User: The target is FliE, a flagellar hook-basal body protein from Pseudomonadota: MNLPAAQTGKAVEAGNFADAMSQALKAVSQQQLQAQGLQRELQLDNPTVSLEETMVSMQKAQVGFQAVMQVRNRLVSAYSDIMNMQI
The starting design is a 65-residue minibinder: MSERQRRIFEKLDEIRRKLDRFDRLERRYRAEGDGPEREAILQAIVDTLIEIIRVFEELFRILAA

Predicted starting complex, target first:
């Protein structure tokens, strides 16, 4: 069976797919590190770190979780597409 | 079953197992109250997704071959 242009198009979308998910995961990692830093400073009773700043950081982590779910959903969709392929 | 098909199914099975791990971590994340434990679970979730992406990249190379 020939691998027609549709297969090539799938390879291009796979690259964009990986890039988009990597960018989203990088953002989550950065938000996580920031939240961990603020929580550590709050535990050390750093006067420059407030409860409000820590709560805002936790809210940003919640937004990051939404991005994580979007990545997961795209991965599930990709899995289903391949499972439906004739392989 | 051809060797190509076997490699594809091995990668799909690996992806499925890691998606199952993601689902377990997601349930733990939602059940955990705000705090460092919840943030640690989120990091484990991120790591699991990165692993799945790497398996997909391998799988796409097999499909393109």
């Amino acid at each position: 069976m020939n691998l027609p242009a549709a297969q090539t198009g799938k390879a291009v979308e796979a690259g964009n797919f990986a890039d988009a998910m990597s960018q989203a995961l990088k953002a989550v990692s950065q938000q996580q590190l920031q939240a961990q830093g603020l929580q550590r400073e709050l535990q050390l009773d750093n006067p420059t770190v407030s409860l409000e700043e820590t709560m805002v950081s936790m809210q940003k982590a919640q937004v990051g979780f939404q991005a994580v779910m979007q990545v997961r959903n795209r991965l599930v969709s990709a899995y289903s597409d391949i499972m439906n392929m004739q392989i | 079953m051809s060797e190509r098909q076997r490699r594809i199914f091995e990668k799909l099975d690996e992806i499925r197992r890691k998606l199952d791990r993601f689902d377990r971590l997601e349930r733990r994340y939602r059940a955990e109250g705000d705090g460092p434990e919840r943030e640690a679970i989120l990091q484990a979730i991120v790591d699991t997704l990165i692993e799945i992406i790497r398996v997909f990249e391998e799988l796409f190379r097999i499909l393109a071959a």
Where do they meet?

Reply: The binder's two helices lie against a largely helical, hydrophobic surface. Helix 1 follows the target from Phe65 past Tyr79 to Ile87, with a salt bridge from binder Asp23 to target Arg72. Helix 2 covers target residues including Leu25, Leu75 and Ile82. All structures and binding outcomes here are computed, not measured.

User: Each step mutates the working design, the best binder so far. What does Pro36Asp do?

Reply: It is predicted to be neutral. Binder Pro36, in helix 2, has no stable partner, and aspartate only grazes target Gln36. Binder Phe60 also loses target Ala14. Neutral mutations are not carried forward, so the start remains the working design.

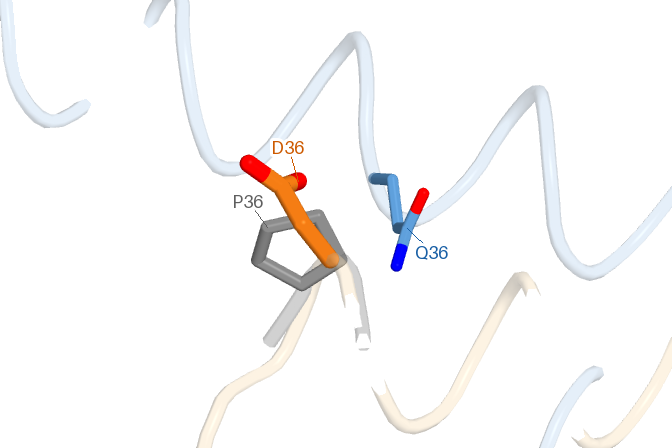
Pro36Asp near target Gln36, with the old side chain gray, the new one orange and target residues blue. Throughout, dashed lines are the polar contacts of just the one model drawn; the description keeps to bonds found in a majority of the models.

User: And Leu42Ser/Phe60Met?

Reply: The pair ranks about the same. Ser42 trades leucine's packing against target Gln32 and Phe65 for a hydrogen bond to Gln32, which binder Gln43 now also bonds with. Met60 keeps target Ala14 and Ile82. The polar gains may offset the lost packing.

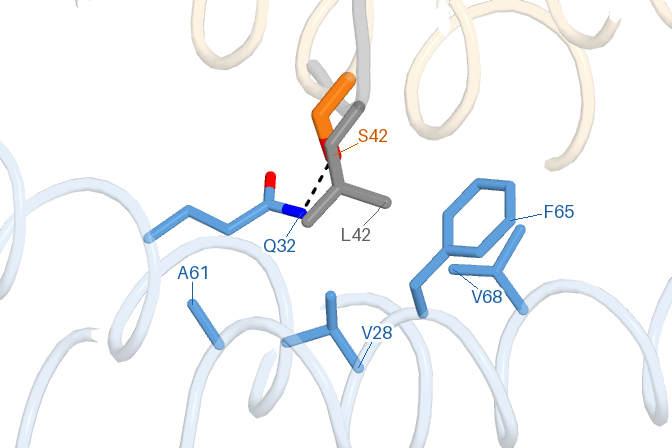
Leu42Ser with target Gln32 and Phe65.

User: What about Glu39Asp?

Reply: The ranking holds steady. The shorter acid rests against target Gln32, which glutamate only brushes, but this apparently adds little.

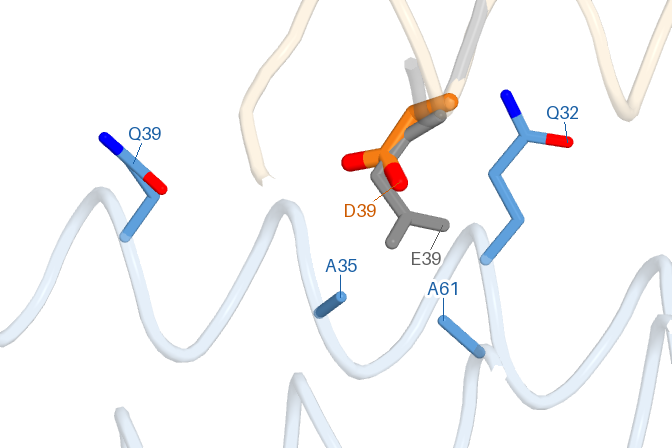
Glu39Asp beside target Gln32.

User: How does Leu49Lys/Phe60Leu fare?

Reply: It ranks far lower and is dropped. Binder Leu49 sits among target Leu25, Val71 and Arg72, while Phe60 meets target Ala14 and Ile82. The variant cannot be placed reliably, so its contacts are unknown. Burying a positive charge beside an arginine is a plausible cause, though neither mutation is tested alone.

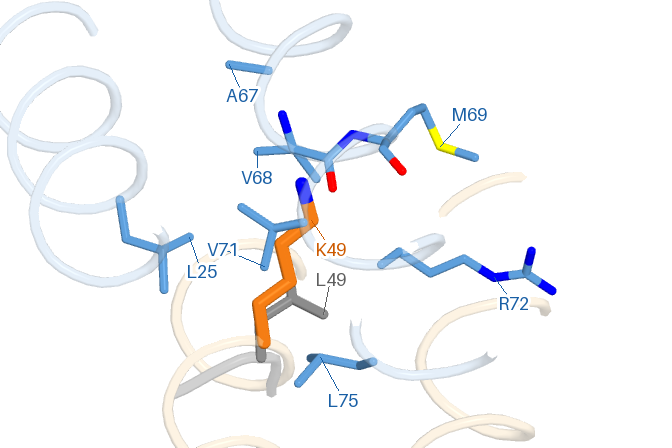
Leu49Lys overlaid on the earlier pose, with target Leu25, Val71 and Arg72.

User: What comes of Ile50Val/Ala64Asp?

Reply: This step is predicted to be neutral. The old residues skim target Leu25 and Gln7, respectively. Val50 meets target Ser22, while Asp64 lies against target Gln7 and Ala11, hydrogen bonding to the latter's backbone. Extra contacts need not raise the rank.

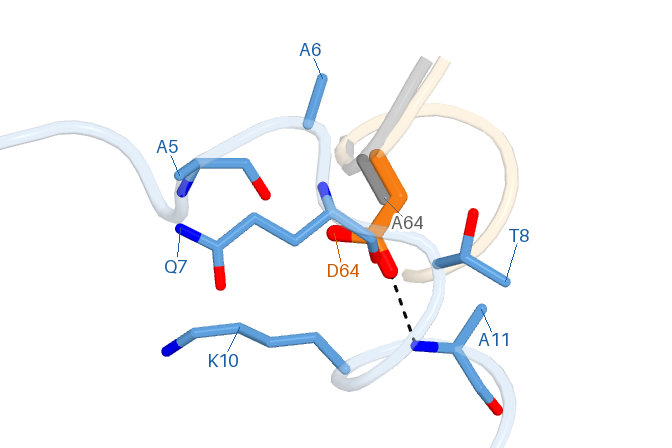
Ala64Asp with target Gln7 and Ala11.

User: And Phe9Trp/Val46His?

Reply: It ranks level with the working design. Binder position 9 shifts from target Ile87 to Met83. His46 gives up valine's hydrophobic contact with target Leu25, instead touching Ser29 and hydrogen bonding to Gln32. These exchanges may roughly balance.

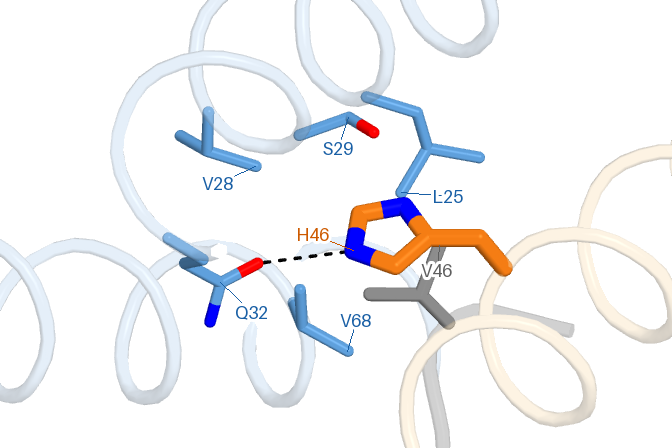
Val46His among target Leu25, Ser29 and Gln32.

User: What does Glu26Met/Leu63Trp change?

Reply: The rank hardly moves. Met26 keeps target Met69 and adds Phe65, neighbors that suit a nonpolar chain. Trp63 meets target Met85 in place of Ile82, and binder Phe60 loses target Ala14, so the packing is rearranged without predicted benefit.

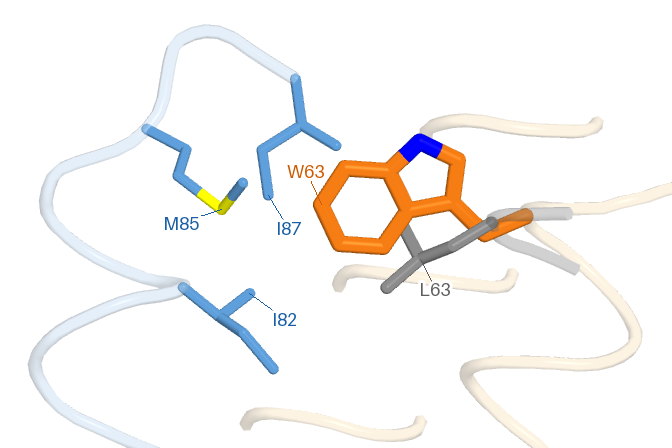
Leu63Trp with target Ile82 and Met85.

User: How about Gln43Trp/Ala64Tyr?

Reply: The prediction is neutral. Gln43 scarcely reaches target Ser29, whereas tryptophan spreads across Ser29, Gln32 and Leu33. Position 64 goes from brushing target Gln7 to lying against Lys10. The contacts do not explain why the added coverage brings nothing.

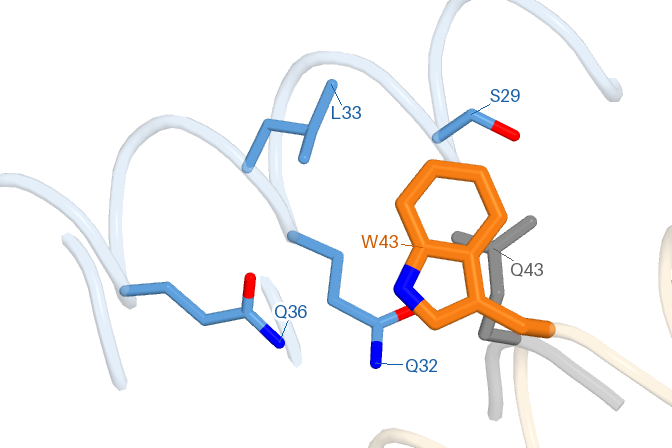
Gln43Trp with target Ser29, Gln32 and Leu33.

User: And Tyr29Trp/Gln43His?

Reply: These leave the ranking much as it is. Either aromatic ring at binder position 29 rests on target Phe65. His43 turns a glancing contact with target Ser29 into a hydrogen bond, which may do little more than replace one to water.

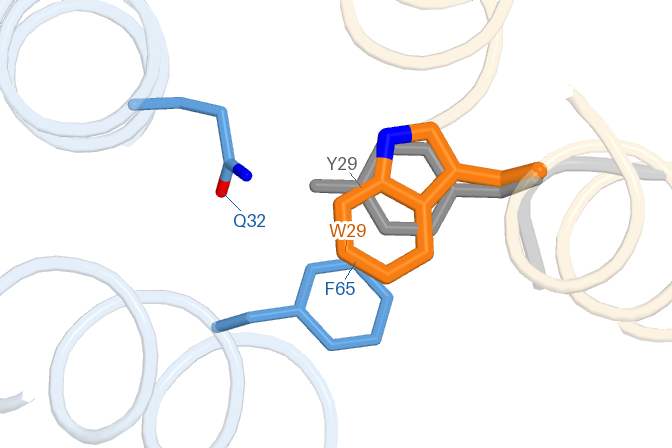
Tyr29Trp near target Gln32 and Phe65.

User: What happens with Asp23Asn/Leu49Val?

Reply: Together they are predicted to be neutral. Asn23 replaces the salt bridge to target Arg72 with a hydrogen bond. Val49 retains target Leu25 but loses Val71 and Arg72. This part of the site seems to tolerate an uncharged polar partner and a smaller hydrophobic one.

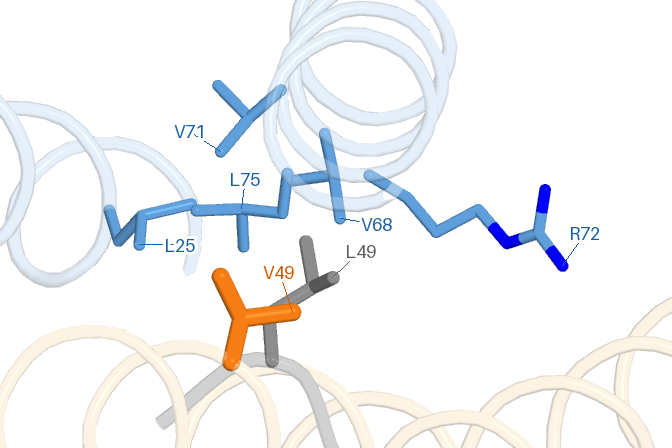
Leu49Val with target Leu25, Val71 and Arg72.

User: And Arg30Lys/Ala40Leu?

Reply: The rank is essentially unchanged. Lys30 loses arginine's faint contact with target Phe65 and Met69, and neither residue at binder position 40 steadily engages the target, so little changes at the interface.

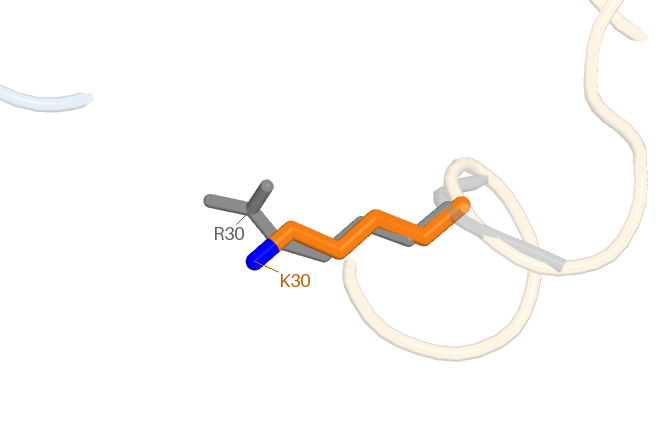
Arg30Lys, with no target residue close enough to draw.

User: What is the effect of Arg16Leu/Phe56Leu?

Reply: It is predicted to be strongly deleterious and is discarded. Binder Arg16 lies against target Tyr79, and Phe56 nestles among target Leu75, Ala78, Tyr79 and Ile82. No dependable pose emerges for the variant. Leucine may underfill the ring's hydrophobic pocket, but losing the arginine could also matter.

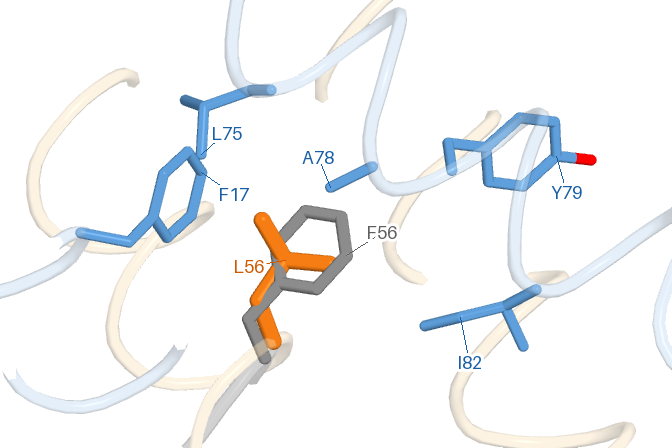
Phe56Leu overlaid on the earlier pose, with target Leu75, Ala78, Tyr79 and Ile82.

User: How does Leu12Met/Arg30Val compare?

Reply: It ranks alongside the working design. Methionine, flexible and similar in size, preserves leucine's contacts with target Tyr79, Ile82 and Met83. Val30 gives up only marginal contact with target Phe65 and Met69.

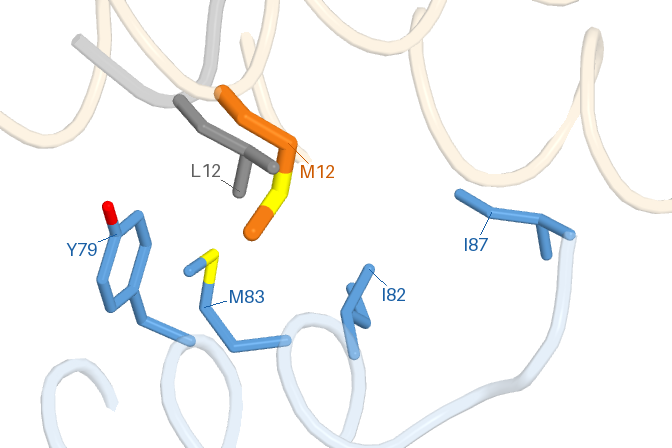
Leu12Met with target Tyr79, Ile82 and Met83.

User: And Phe9Asp/Ile52Tyr?

Reply: That ranks lower and is not kept. Asp9 loses phenylalanine's contact with target Ile87. Tyr52 stays on target Leu75 and adds a hydrogen bond to its backbone, yet binder Gln5 loses target Ile87 and binder Leu12 loses target Ile82. The bulkier tyrosine, the new acid or both may unsettle helix 1 against the target's tail.

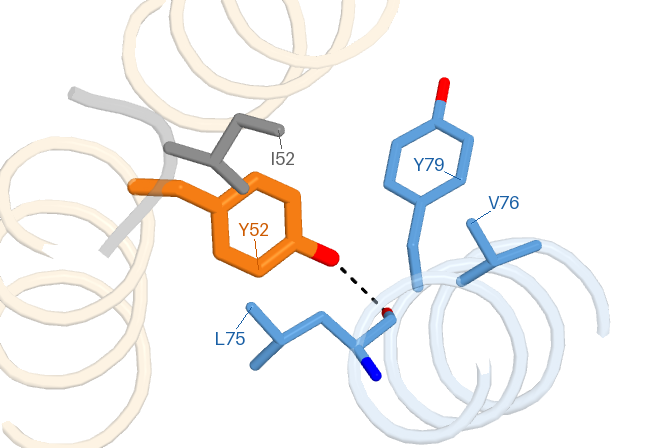
Ile52Tyr beside target Leu75, Val76 and Tyr79.

User: What about Gln5Met/Glu39Val?

Reply: The pair ranks higher and becomes the working design. Met5 stays against target Ile87 without glutamine's backbone hydrogen bond. Where Glu39 only grazes target Gln32, valine fits against Gln32, Leu33 and Gln36. Elsewhere, binder Tyr29 gains a hydrogen bond to target Gln32, Ile50 reaches target Ser22, and Arg54 forms a salt bridge with target Asp19. Helix 2 may be better seated, though neither mutation can be credited alone.

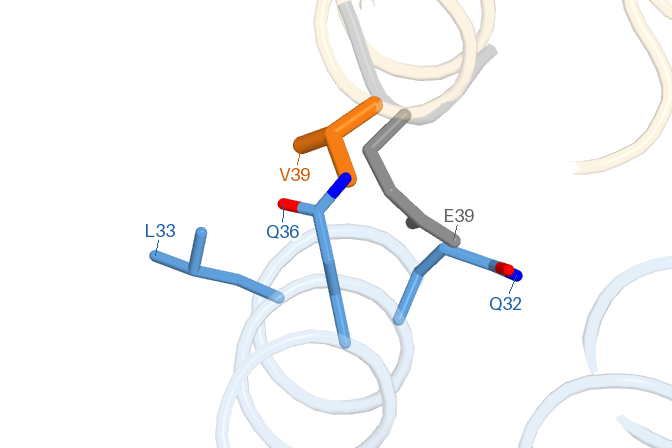
Glu39Val with target Gln32, Leu33 and Gln36.

User: What does Pro36Asp do on this background?

Reply: Here it is predicted to be beneficial, and it is carried forward. Proline has no stable partner, while aspartate hydrogen bonds to target Gln36 and forms a salt bridge with target Arg40. Since the same mutation is neutral in the starting design, the preceding pair may bring this end of helix 2 within reach.

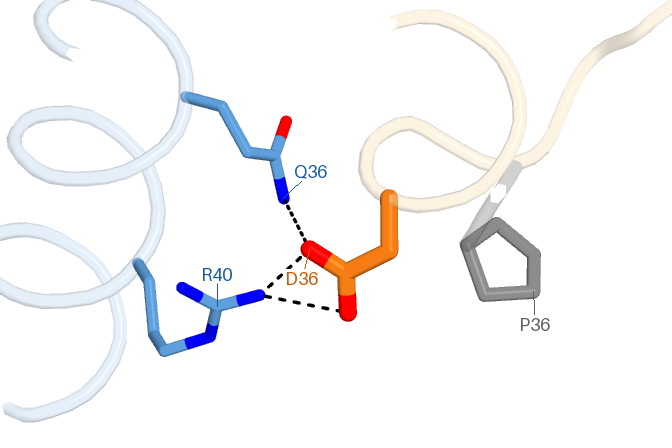
Pro36Asp with target Gln36 and Arg40.

User: And Val39Ala/Leu42Phe?

Reply: It ranks about the same, so the working design stands. Ala39 keeps target Gln36 but loses Gln32 and Leu33. Phe42 retains target Gln32 and Phe65 and adds Val28, Ser29 and Val68. The larger side chain may compensate for the smaller.

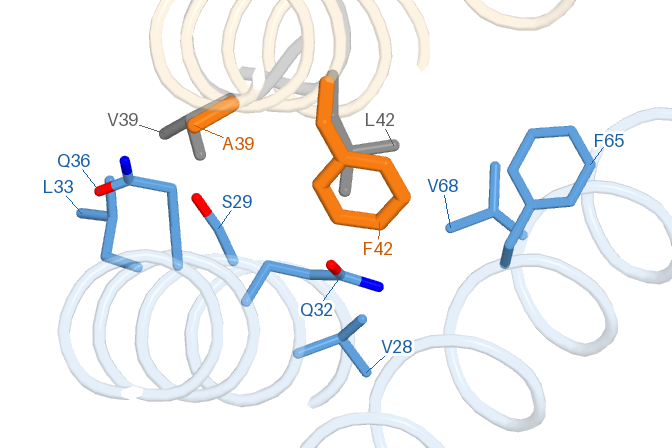
Val39Ala/Leu42Phe with target Val28, Gln32, Gln36 and Phe65.

User: How does Phe9Arg/Glu57Ile fare?

Reply: It ranks higher, and both mutations are kept. Phe9 has no lasting target contact in the working design, nor does arginine, which may suit an exposed position. Ile57 keeps glutamate's contact with target Ala18 and adds Ala14, a patch suited to a nonpolar side chain. Binder Leu42 also gains target Ser29, and Val46 gains target Lys26. The contacts point toward Ile57, but its effect is not isolated.

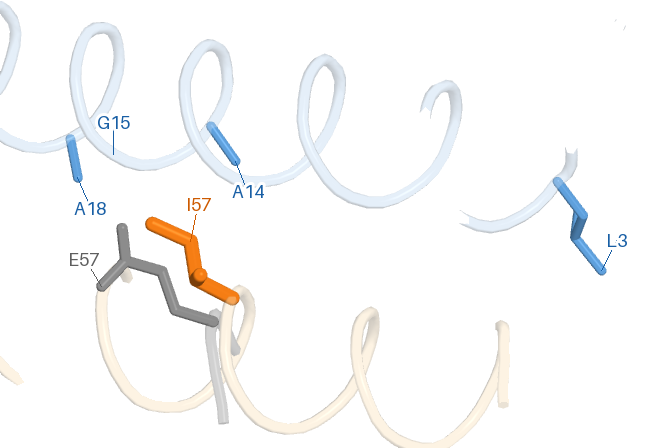
Glu57Ile beside target Ala14 and Ala18.

User: Which design is best overall?

Reply: The one carrying Gln5Met/Phe9Arg/Pro36Asp/Glu39Val/Glu57Ile, which ranks far higher than the start: MSERMRRIREKLDEIRRKLDRFDRLERRYRAEGDGDERVAILQAIVDTLIEIIRVFIELFRILAA

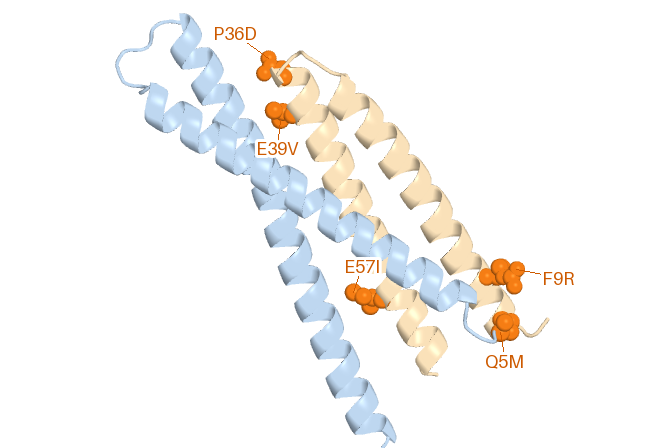
The final complex, with the target pale blue, the binder pale orange and side chains that differ from the start as orange spheres.

User: What does this target want from a binder?

Reply: The predictions favor a hydrophobic core. Binder Leu12, Leu19, Phe22, Leu49, Ile52, Ile53 and Phe56 cover the target helix from Val68 to Met83, with methionine tolerated at binder position 12 and valine at 49.

Around that core, they favor an acid at binder position 36 facing target Arg40, once Met5 and Val39 are present. They also favor branched nonpolar residues at 39, against target Leu33, and at 57, against target Ala14 and Ala18, although each arrives with a second mutation. Binder Asp23 and Arg54 complement target Arg72 and Asp19, though the charge at 23 appears dispensable.

On the evidence of paired mutations, the predictions disfavor lysine at 49, shrinking Phe56 while replacing Arg16, and tyrosine at 52 together with aspartate at 9. Large aromatics at 43, 63 or 64 bring no predicted gain in the pairs tried.